Target, a CRM domain-containing protein from Fusobacteriota: MKLNSKQRDFLRKEAHDLDPIVRIGKDGMSHNLVESFLQAIESRELIKVKILQNSEVDKKEVAFELAEKTGSELVGIIGKTLIFYKENKDNPVVSEVLKKI

Starting antibody Fv: VH: EVQLVQSGAEVKKPGASVKVSCKASGYTPIHLAIHWVRQAPGQGLEWIGGIISSYDVAKYRQKFQGRVTMTADTSTSTVYMELSSLRSEDTAVYYCARRLFPGYPMIGTPGFAVWGQGTLVTVSS VL: DVQVTQSPSSLSASVGDRVTITCRSSQSPKYFFGPAFLSWYLHKPGKAPQLLIYEASKRASGVPDRFSGSGSGTDFTLTISSLQPEDFATYYCMQEDGTNYTFGQGTKVEIK

Folding the sequences together gives this model.
Amino acid sequence: MKLNSKQRDFLRKEAHDLDPIVRIGKDGMSHNLVESFLQAIESRELIKVKILQNSEVDKKEVAFELAEKTGSELVGIIGKTLIFYKENKDNPVVSEVLKKI
Amino acid sequence: EVQLVQSGAEVKKPGASVKVSCKASGYTPIHLAIHWVRQAPGQGLEWIGGIISSYDVAKYRQKFQGRVTMTADTSTSTVYMELSSLRSEDTAVYYCARRLFPGYPMIGTPGFAVWGQGTLVTVSS
Amino acid sequence: DVQVTQSPSSLSASVGDRVTITCRSSQSPKYFFGPAFLSWYLHKPGKAPQLLIYEASKRASGVPDRFSGSGSGTDFTLTISSLQPEDFATYYCMQEDGTNYTFGQGTKVEIK
């Protein structure tokens, strides 16, 4: 899975109107959080993760760990929102349009 | 397929810095992490850190915090590891490595499946 | 800090022998309770490390079935059912816990 800068720009633009589906609160990173992340991105390919105000986590450490534990590509960091992409060849949503760019 | 090719051997004096490159070829998503691992003579493998190049998202082992910096040049698909304030115990072979993710898995992580050829860094007076 | 200790540190064996190497961490992984985040590597002088086993028991692509892994929690085992000439090498386990990646000290398997 390879993304060029034009494809990454497209993904960030598409994410602009999405609501965050995965939220990180005071409990931080956990098995259940990673599992929720995988369930969300499997059906959508493109999701936002929101770090809540009550969380003490470092956003770059969370971004590194989520990418490493799920194989998802980090495509944006905007404030306390992280944007991830992962192609699902069995259930394409965004990836079909992305490949034409 | 995916290959990682590192820069050549280096000889440095104590107190200097070294910058090792790792160029990825093939279908290399530089937006997933490249990891660095070293082996000093007579010692085992030691993880140094990793970087996701697109946002300078890096994590370093605490032992190296303040002495190591990882950077990337996305236009050349190249990651760099710079180690400063070199000591004789930093003499080692330095490897870059990455995972291969097998598709849409359950939670769990593949190990480091792809490795560079290694770069010998020698620190001597 | 998590420490990862392999046993034995070295061993001598003949071709055809069954070899067992253990890997122990000083504490259970603190971030994950699912499948083990432990991998095994083979390393020969002058070559890059080679992934053998990931997630404690899954063989990497191209790895012969004489290599198997097992264990959970803090105790893990690599088994080579019938040692071949190409298997004389140093073996390392690596444990992941959050963003901490810790190799064992290594086990050198030498020809008897």
């Amino acid at each position: 899975m390879k993304l060029n800068s034009k494809q990454r720009d497209f993904l960030r633009k598409e994410a602009h109107d999405l609501d965050p589906i995965v939220r990180i609160g005071k409990d931080g990173m956990s098995h259940n959080l990673v599992e929720s992340f995988l369930q969300a991105i499997e059906s959508r390919e493109l999701i936002k993760v929101k770090i809540l105000q009550n969380s003490e986590v470092d956003k770059k450490e969370v971004a590194f760990e989520l990418a490493e534990k799920t194989g998802s590509e980090l495509v944006g960091i905007i404030g306390k929102t992280l944007i991830f992409y992962k192609e699902n060849k069995d259930n394409p949503v965004v990836s079909e349009v992305l490949k034409k760019i | 397929e995916v290959q990682l090719v590192q820069s050549g051997a280096e000889v440095k004096k104590p107190g200097a810095s070294v910058k090792v490159s790792c160029k990825a070829s093939g279908y290399t998503p530089i937006h997933l992490a490249i990891h660095w691992v070293r082996q000093a003579p007579g010692q085992g493998l030691e993880w140094i850190g990793g970087i996701i190049s697109s946002y300078d998202v890096a994590k370093y082992r605490q032992k190296f915090q303040g002495r190591v910096t990882m950077t990337a040049d996305t236009s050349t698909s190249t990651v760099y590891m710079e180690l400063s304030s070199l000591r004789s115990e930093d003499t080692a072979v330095y490897y870059c490595a990455r995972r291969l993710f097998p598709g849409y898995p359950m939670i769990g992580t593949p190990g480091f499946a792809v490795w560079g050829q290694g770069t010998l860094v020698t620190v001597s007076s | 800090d998590v420490q990862v200790t392999q046993s034995p540190s070295s061993l001598s064996a003949s071709v055809g022998d069954r070899v067992t190497i253990t890997c122990r961490s000083s504490q259970s992984p603190k971030y994950f309770f699912g499948p083990a985040f432990l991998s095994w590597y083979l390393h020969k002088p002058g070559k890059a490390p080679q992934l053998l086993i990931y997630e404690a028991s899954k063989r990497a692509s191209g790895v012969p079935d004489r290599f198997s892994g097992s264990g959970s929690g803090t105790d893990f085992t690599l088994t080579i059912s019938s040692l071949q000439p190409e298997d004389f090498a140093t073996y390392y386990c690596m444990q992941e816990d959050g963003t901490n990646y810790t190799f064992g000290q290594g086990t050198k398997v030498e020809i008897k």

The Fv sits against a target helix bearing F64 and the charged residues E61, E65, E68 and K69. It also reaches the strand from E73 to I77, the helix around V34 and L38, and the N-terminal region.

Binder residues carry H: for heavy chain or L: for light chain, and target residues have no prefix. Numbering is sequential along each chain. Each step modifies the incumbent, the best design so far. Every structure, gain and loss described here is a computational estimate, not a measurement.

## Step 1: H:H35F

H:H35 lies against F64 and hydrogen-bonds to E68. With phenylalanine there, computed binding goes down sharply, and no reliable pose emerges. The likely problem is that phenylalanine offers the E68 carboxylate no hydrogen bond.

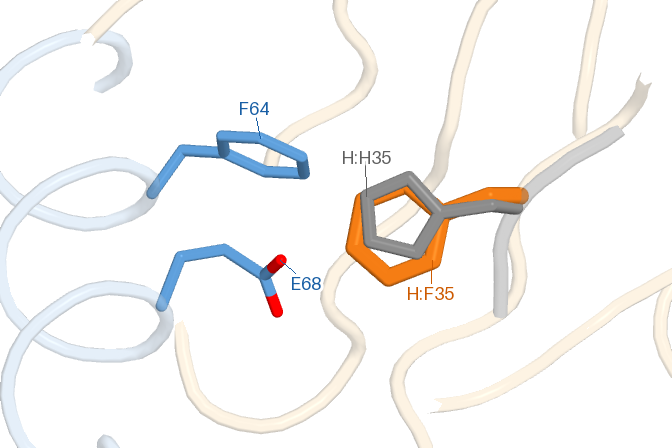
H:H35F beside F64 and E68, with the old side chain gray, the new one orange and target residues blue. Here and below, any dashes link polar atoms that lie close in one sampled model; some don't hold up in repeat predictions, and the text doesn't count them.

## Step 2: H:Y55R, H:I107Y and L:Y101F

H:Y55 covers L74 through I77 and hydrogen-bonds to R12 and the strand backbone. H:I107 touches V34, E35 and L38, while L:Y101 grazes F64, E68 and K69. The variant is far inferior by the score and cannot be placed with confidence. Arginine may suit the largely nonpolar strand poorly, but the three effects cannot be separated.

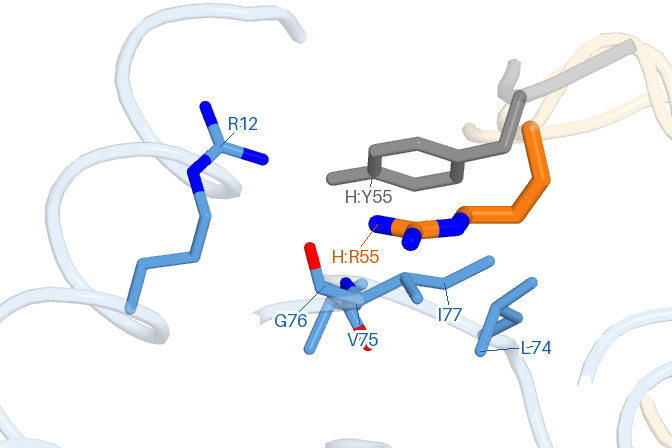
H:Y55R with R12 and the strand from L74 to I77.

## Step 3: H:I107P

Proline replaces the CDR-H3 isoleucine that rests on V34, E35 and L38. This design is predicted to bind much worse, and its pose is uncertain. Proline restricts the backbone and removes an amide hydrogen, so it may distort the loop. The starting design remains the incumbent.

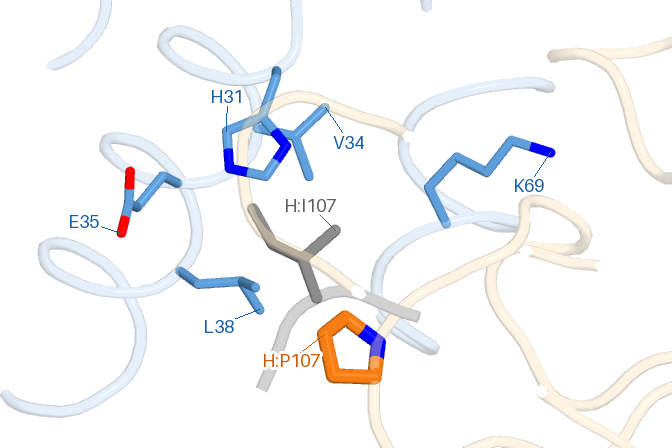
H:I107P near target H31, V34, E35, L38 and K69.

## Step 4: H:H31R and H:I52L

H:H31 hydrogen-bonds to R8 and touches E73, and H:I52 contacts F64. The modelled interface improves, and both changes are carried forward.

H:R31 now meets M1, while H:L52 reaches A67 and L74 as well as F64. Elsewhere, E65 gains a salt bridge from H:K59 and a hydrogen bond from L:Y101. Leucine branches farther from the backbone than isoleucine and may fit this hydrophobic patch better, though either change could be responsible.

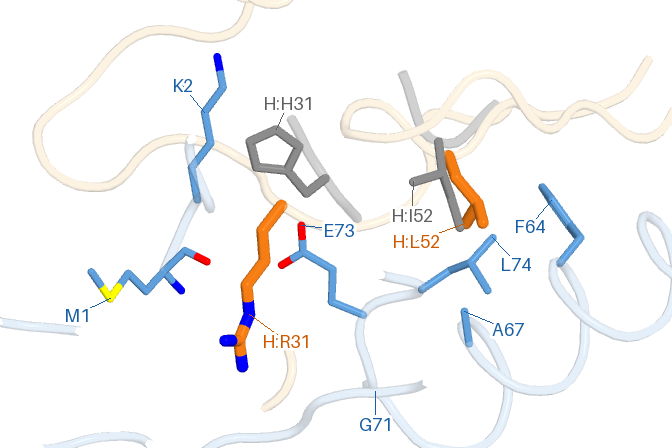
H:H31R and H:I52L with target residues including M1, F64, A67 and L74.

## Step 5: H:G108N, L:K30Q and L:F32M

In the incumbent, H:G108 brushes K69, L:F32 rests against it, and L:K30 has no lasting contact. Computed binding drops steeply, so the changes are discarded.

H:N108 still only brushes K69, neither new light-chain residue engages the target, and the H:K59 salt bridge to E61 disappears. Losing the aromatic ring or glycine's backbone freedom could account for the drop.

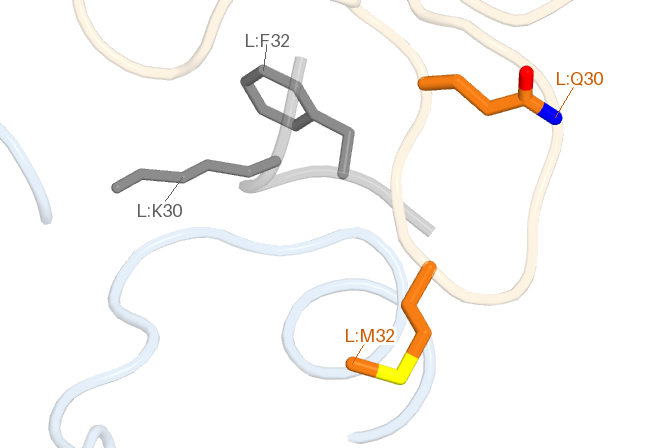
L:F32M and L:K30Q, with no target residue near enough to draw.

## Step 6: H:L32W, H:A33V and H:K59H

H:L32 touches G71, and H:A33 sits against F64 and E68, with a backbone hydrogen bond to the latter. H:K59 contacts F64 and pairs with E61 and E65. By the score, the result is far inferior, and it has no dependable pose. The larger side chains may crowd the helix, and a mostly neutral histidine is unlikely to replace lysine's salt bridges.

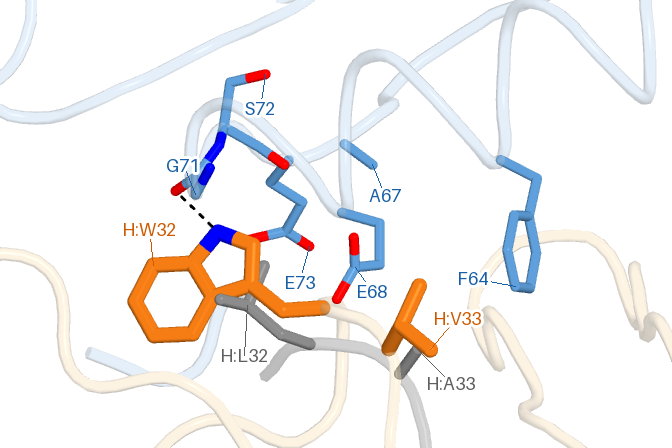
H:L32W and H:A33V near F64, A67, E68 and G71 to E73.

## Step 7: H:R99D and L:F37R

H:R99 forms a salt bridge with E68, although it also lies near the positive K69. L:F37 leans on K69. Predicted binding is much worse, and the model settles on no clear pose. Repulsion is a plausible cause, since the changes would put an acid beside E68 and a base beside K69.

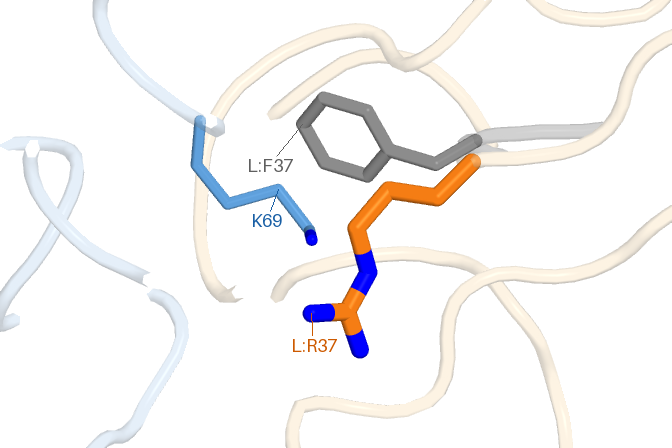
L:F37R beside K69.

## Step 8: L:D97Y

L:D97, in CDR-L3, has no persistent target contact in the incumbent. On changing it to tyrosine, the modelled interface deteriorates greatly.

The tyrosine finds no partner either. E65 gains contact with L:T99 but loses its bonds to H:K59 and L:Y101, which suggests an indirect effect through the loop's shape.

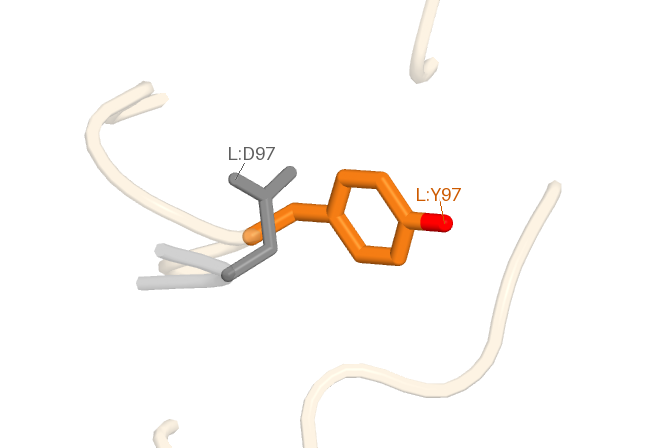
L:D97Y, with no target residue within drawing range.

## Step 9: L:E96D

L:E96 makes a salt bridge with K69, and aspartate keeps the charge on a side chain one carbon shorter. Computed binding falls a long way, leaving no trustworthy pose. The pairing probably depends on glutamate's reach as well as its charge.

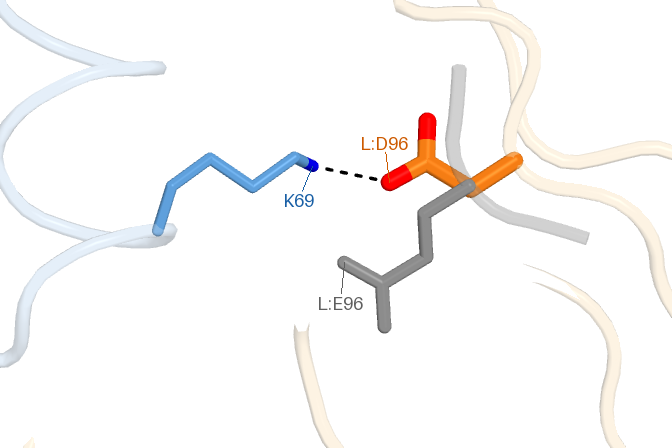
L:E96D beside K69.

## Step 10: H:Y104D and L:F32Q

H:Y104 lies on E42 and N88, and L:F32 on K69. With both rings replaced, the design is predicted to bind far worse, so the step 4 incumbent stands.

The pose shifts. H:D104 holds no stable contact, L:Q32 makes a backbone hydrogen bond with E35, and H:L52 leaves A67. Lost aromatic packing and repulsion between aspartate and E42 may both contribute.

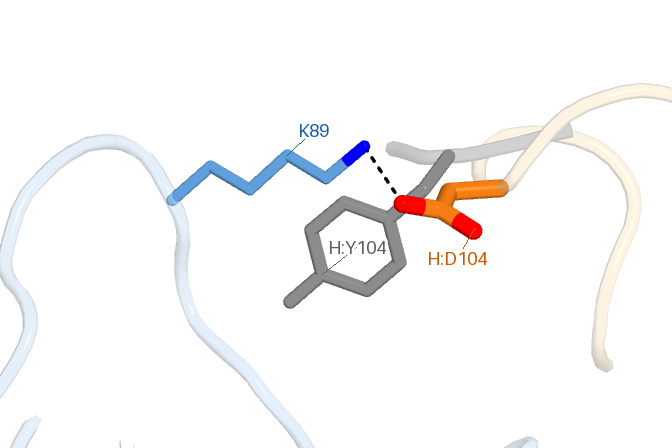
H:Y104D with target K89.

## Step 11: H:Y55M, H:I107V and L:K30L

H:Y55 currently contacts R8, L74, G76 and I77. H:I107 only skims L38, and L:K30 has no regular partner. The combination is superior by the score and becomes the incumbent.

H:M55 lies along L74, V75 and G76, while H:V107 and L:L30 make no steady contact. H:F101 gains packing against E68, though some contacts go, including the H:K59 bridge to E61. Flexible, nonpolar methionine may suit the strand, but its contribution is not isolated.

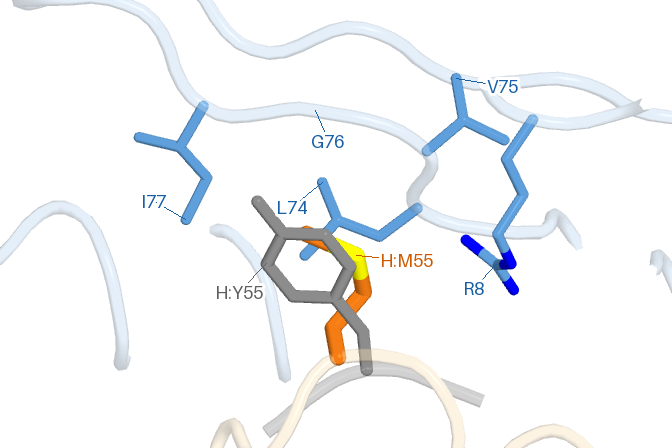
H:Y55M with R8 and the strand from L74 to I77.

## Step 12: H:I30S

H:I30 makes only glancing contact with M1. With serine in its place, computed binding goes up, and the change is kept.

H:S30 settles against M1, and neighbouring H:R31 gains contact with G71. A smaller side chain may let CDR-H1 approach more closely.

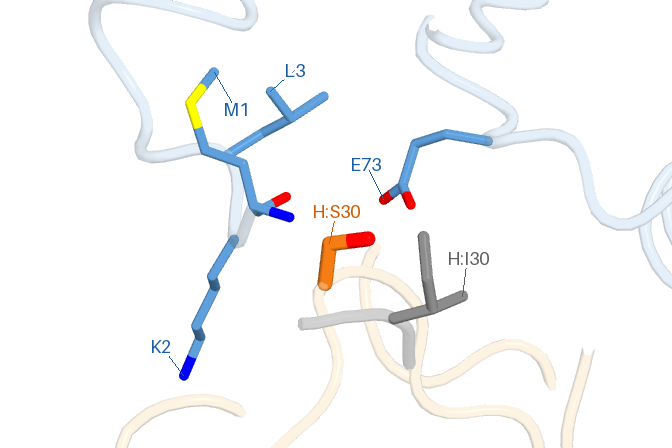
H:I30S near M1, K2, L3 and E73.

## Step 13: L:F33R

L:F33 rests on E35 and L38 and makes a backbone hydrogen bond with E35. The modelled interface deteriorates, and phenylalanine stays.

The arginine merely grazes target H31, and the contacts gained in step 12 are lost. The exposed L38 probably favors a hydrophobic ring over a charged group, even with the acidic E35 nearby.

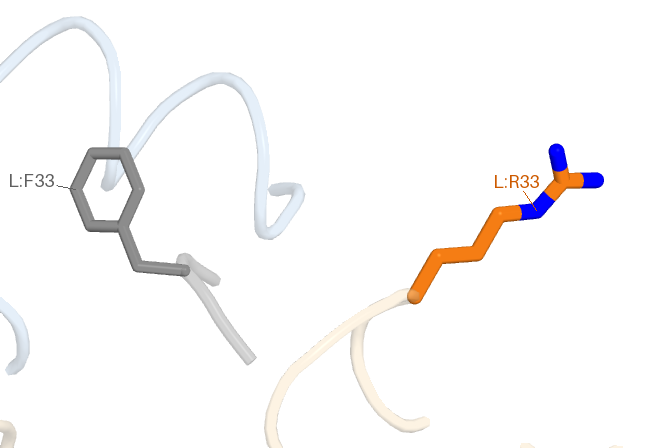
L:F33R, with no target residue close enough to show.

## Step 14: H:R99K

H:R99 still pairs with E68 while lying close to K69. The lysine variant is predicted to bind better and takes over as the incumbent.

H:K99 hydrogen-bonds to the E68 backbone in place of the salt bridge. New packing joins H:L52 to E68, H:F101 to T70 and H:T109 to K69. Lysine's smaller tip may let the surrounding loops close on the helix while keeping a positive charge near E68.

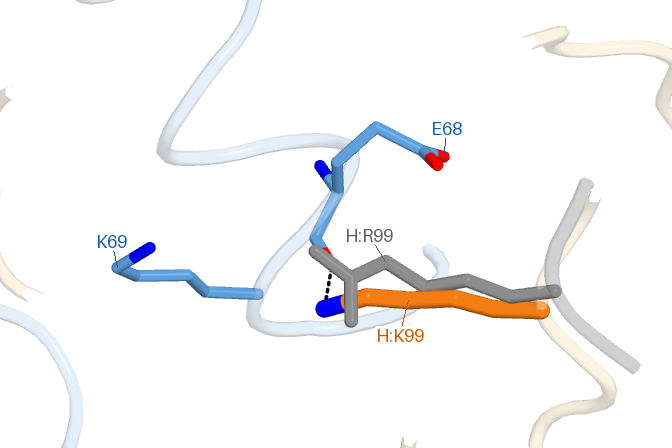
H:R99K beside E68 and K69.

## Step 15: L:D97Y

The step 8 change returns in a setting where L:D97 has a backbone hydrogen bond with K69. It is again far inferior by the score and is dropped.

Tyrosine keeps no target contact. Although H:K59 regains its bridge to E61, H:R31 loses the bonds it has by now formed with E68 and the backbone of A67 and S72. Both attempts disturb other residues, but the contacts do not reveal how.

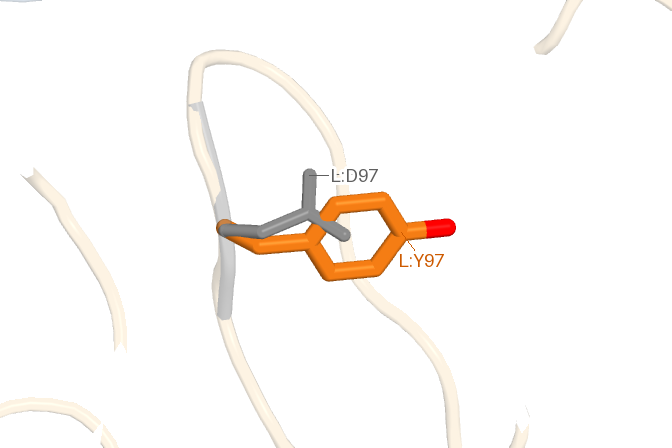
L:D97Y, with no target residue near enough to appear.

## The resulting design

The step 14 design is the best overall and is predicted to bind far better than the start. It carries H:I30S, H:H31R, H:I52L, H:Y55M, H:R99K, H:I107V and L:K30L, and its interface is modelled with confidence.

Final sequence: VH: EVQLVQSGAEVKKPGASVKVSCKASGYTPSRLAIHWVRQAPGQGLEWIGGILSSMDVAKYRQKFQGRVTMTADTSTSTVYMELSSLRSEDTAVYYCARKLFPGYPMVGTPGFAVWGQGTLVTVSS VL: DVQVTQSPSSLSASVGDRVTITCRSSQSPLYFFGPAFLSWYLHKPGKAPQLLIYEASKRASGVPDRFSGSGSGTDFTLTISSLQPEDFATYYCMQEDGTNYTFGQGTKVEIK

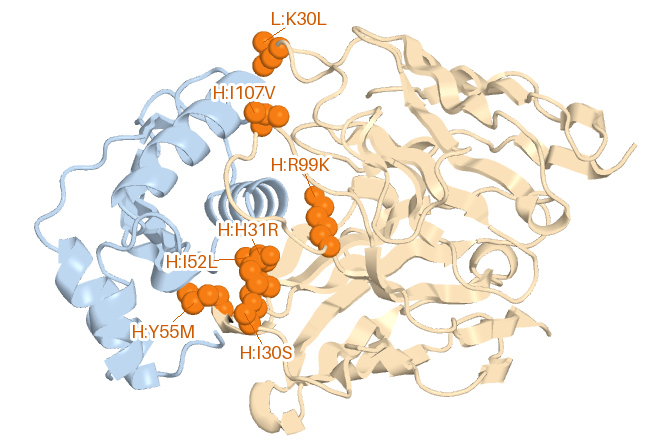
The final complex, with the target pale blue, the binder pale orange and side chains that differ from the start as orange spheres.

## What this target wants

The predictions favor closely fitted polar partners for the charged helix. E68 takes a hydrogen bond from H:H35, a salt bridge from H:R31 and a bond to its backbone from H:K99, where lysine outperforms arginine. K69 pairs with the long acid L:E96, and E65 with H:K59 and L:Y101.

Beside these, the models favor nonpolar side chains, H:L52 and H:M55, over the patch formed by F64, A67, L74 and V75, and a small residue, H:S30, near M1. Aromatic rings at H:F101, H:Y104, L:F32 and L:F33 supply further packing, though only L:F33 is tested alone.

Single changes argue against phenylalanine at H:35, proline at H:107, arginine at L:33, a shorter acid at L:96 and tyrosine at L:97. Less directly, the combined changes warn against added bulk at H:32 and H:33, and against placing an acid near E68 or E42 or another base against K69.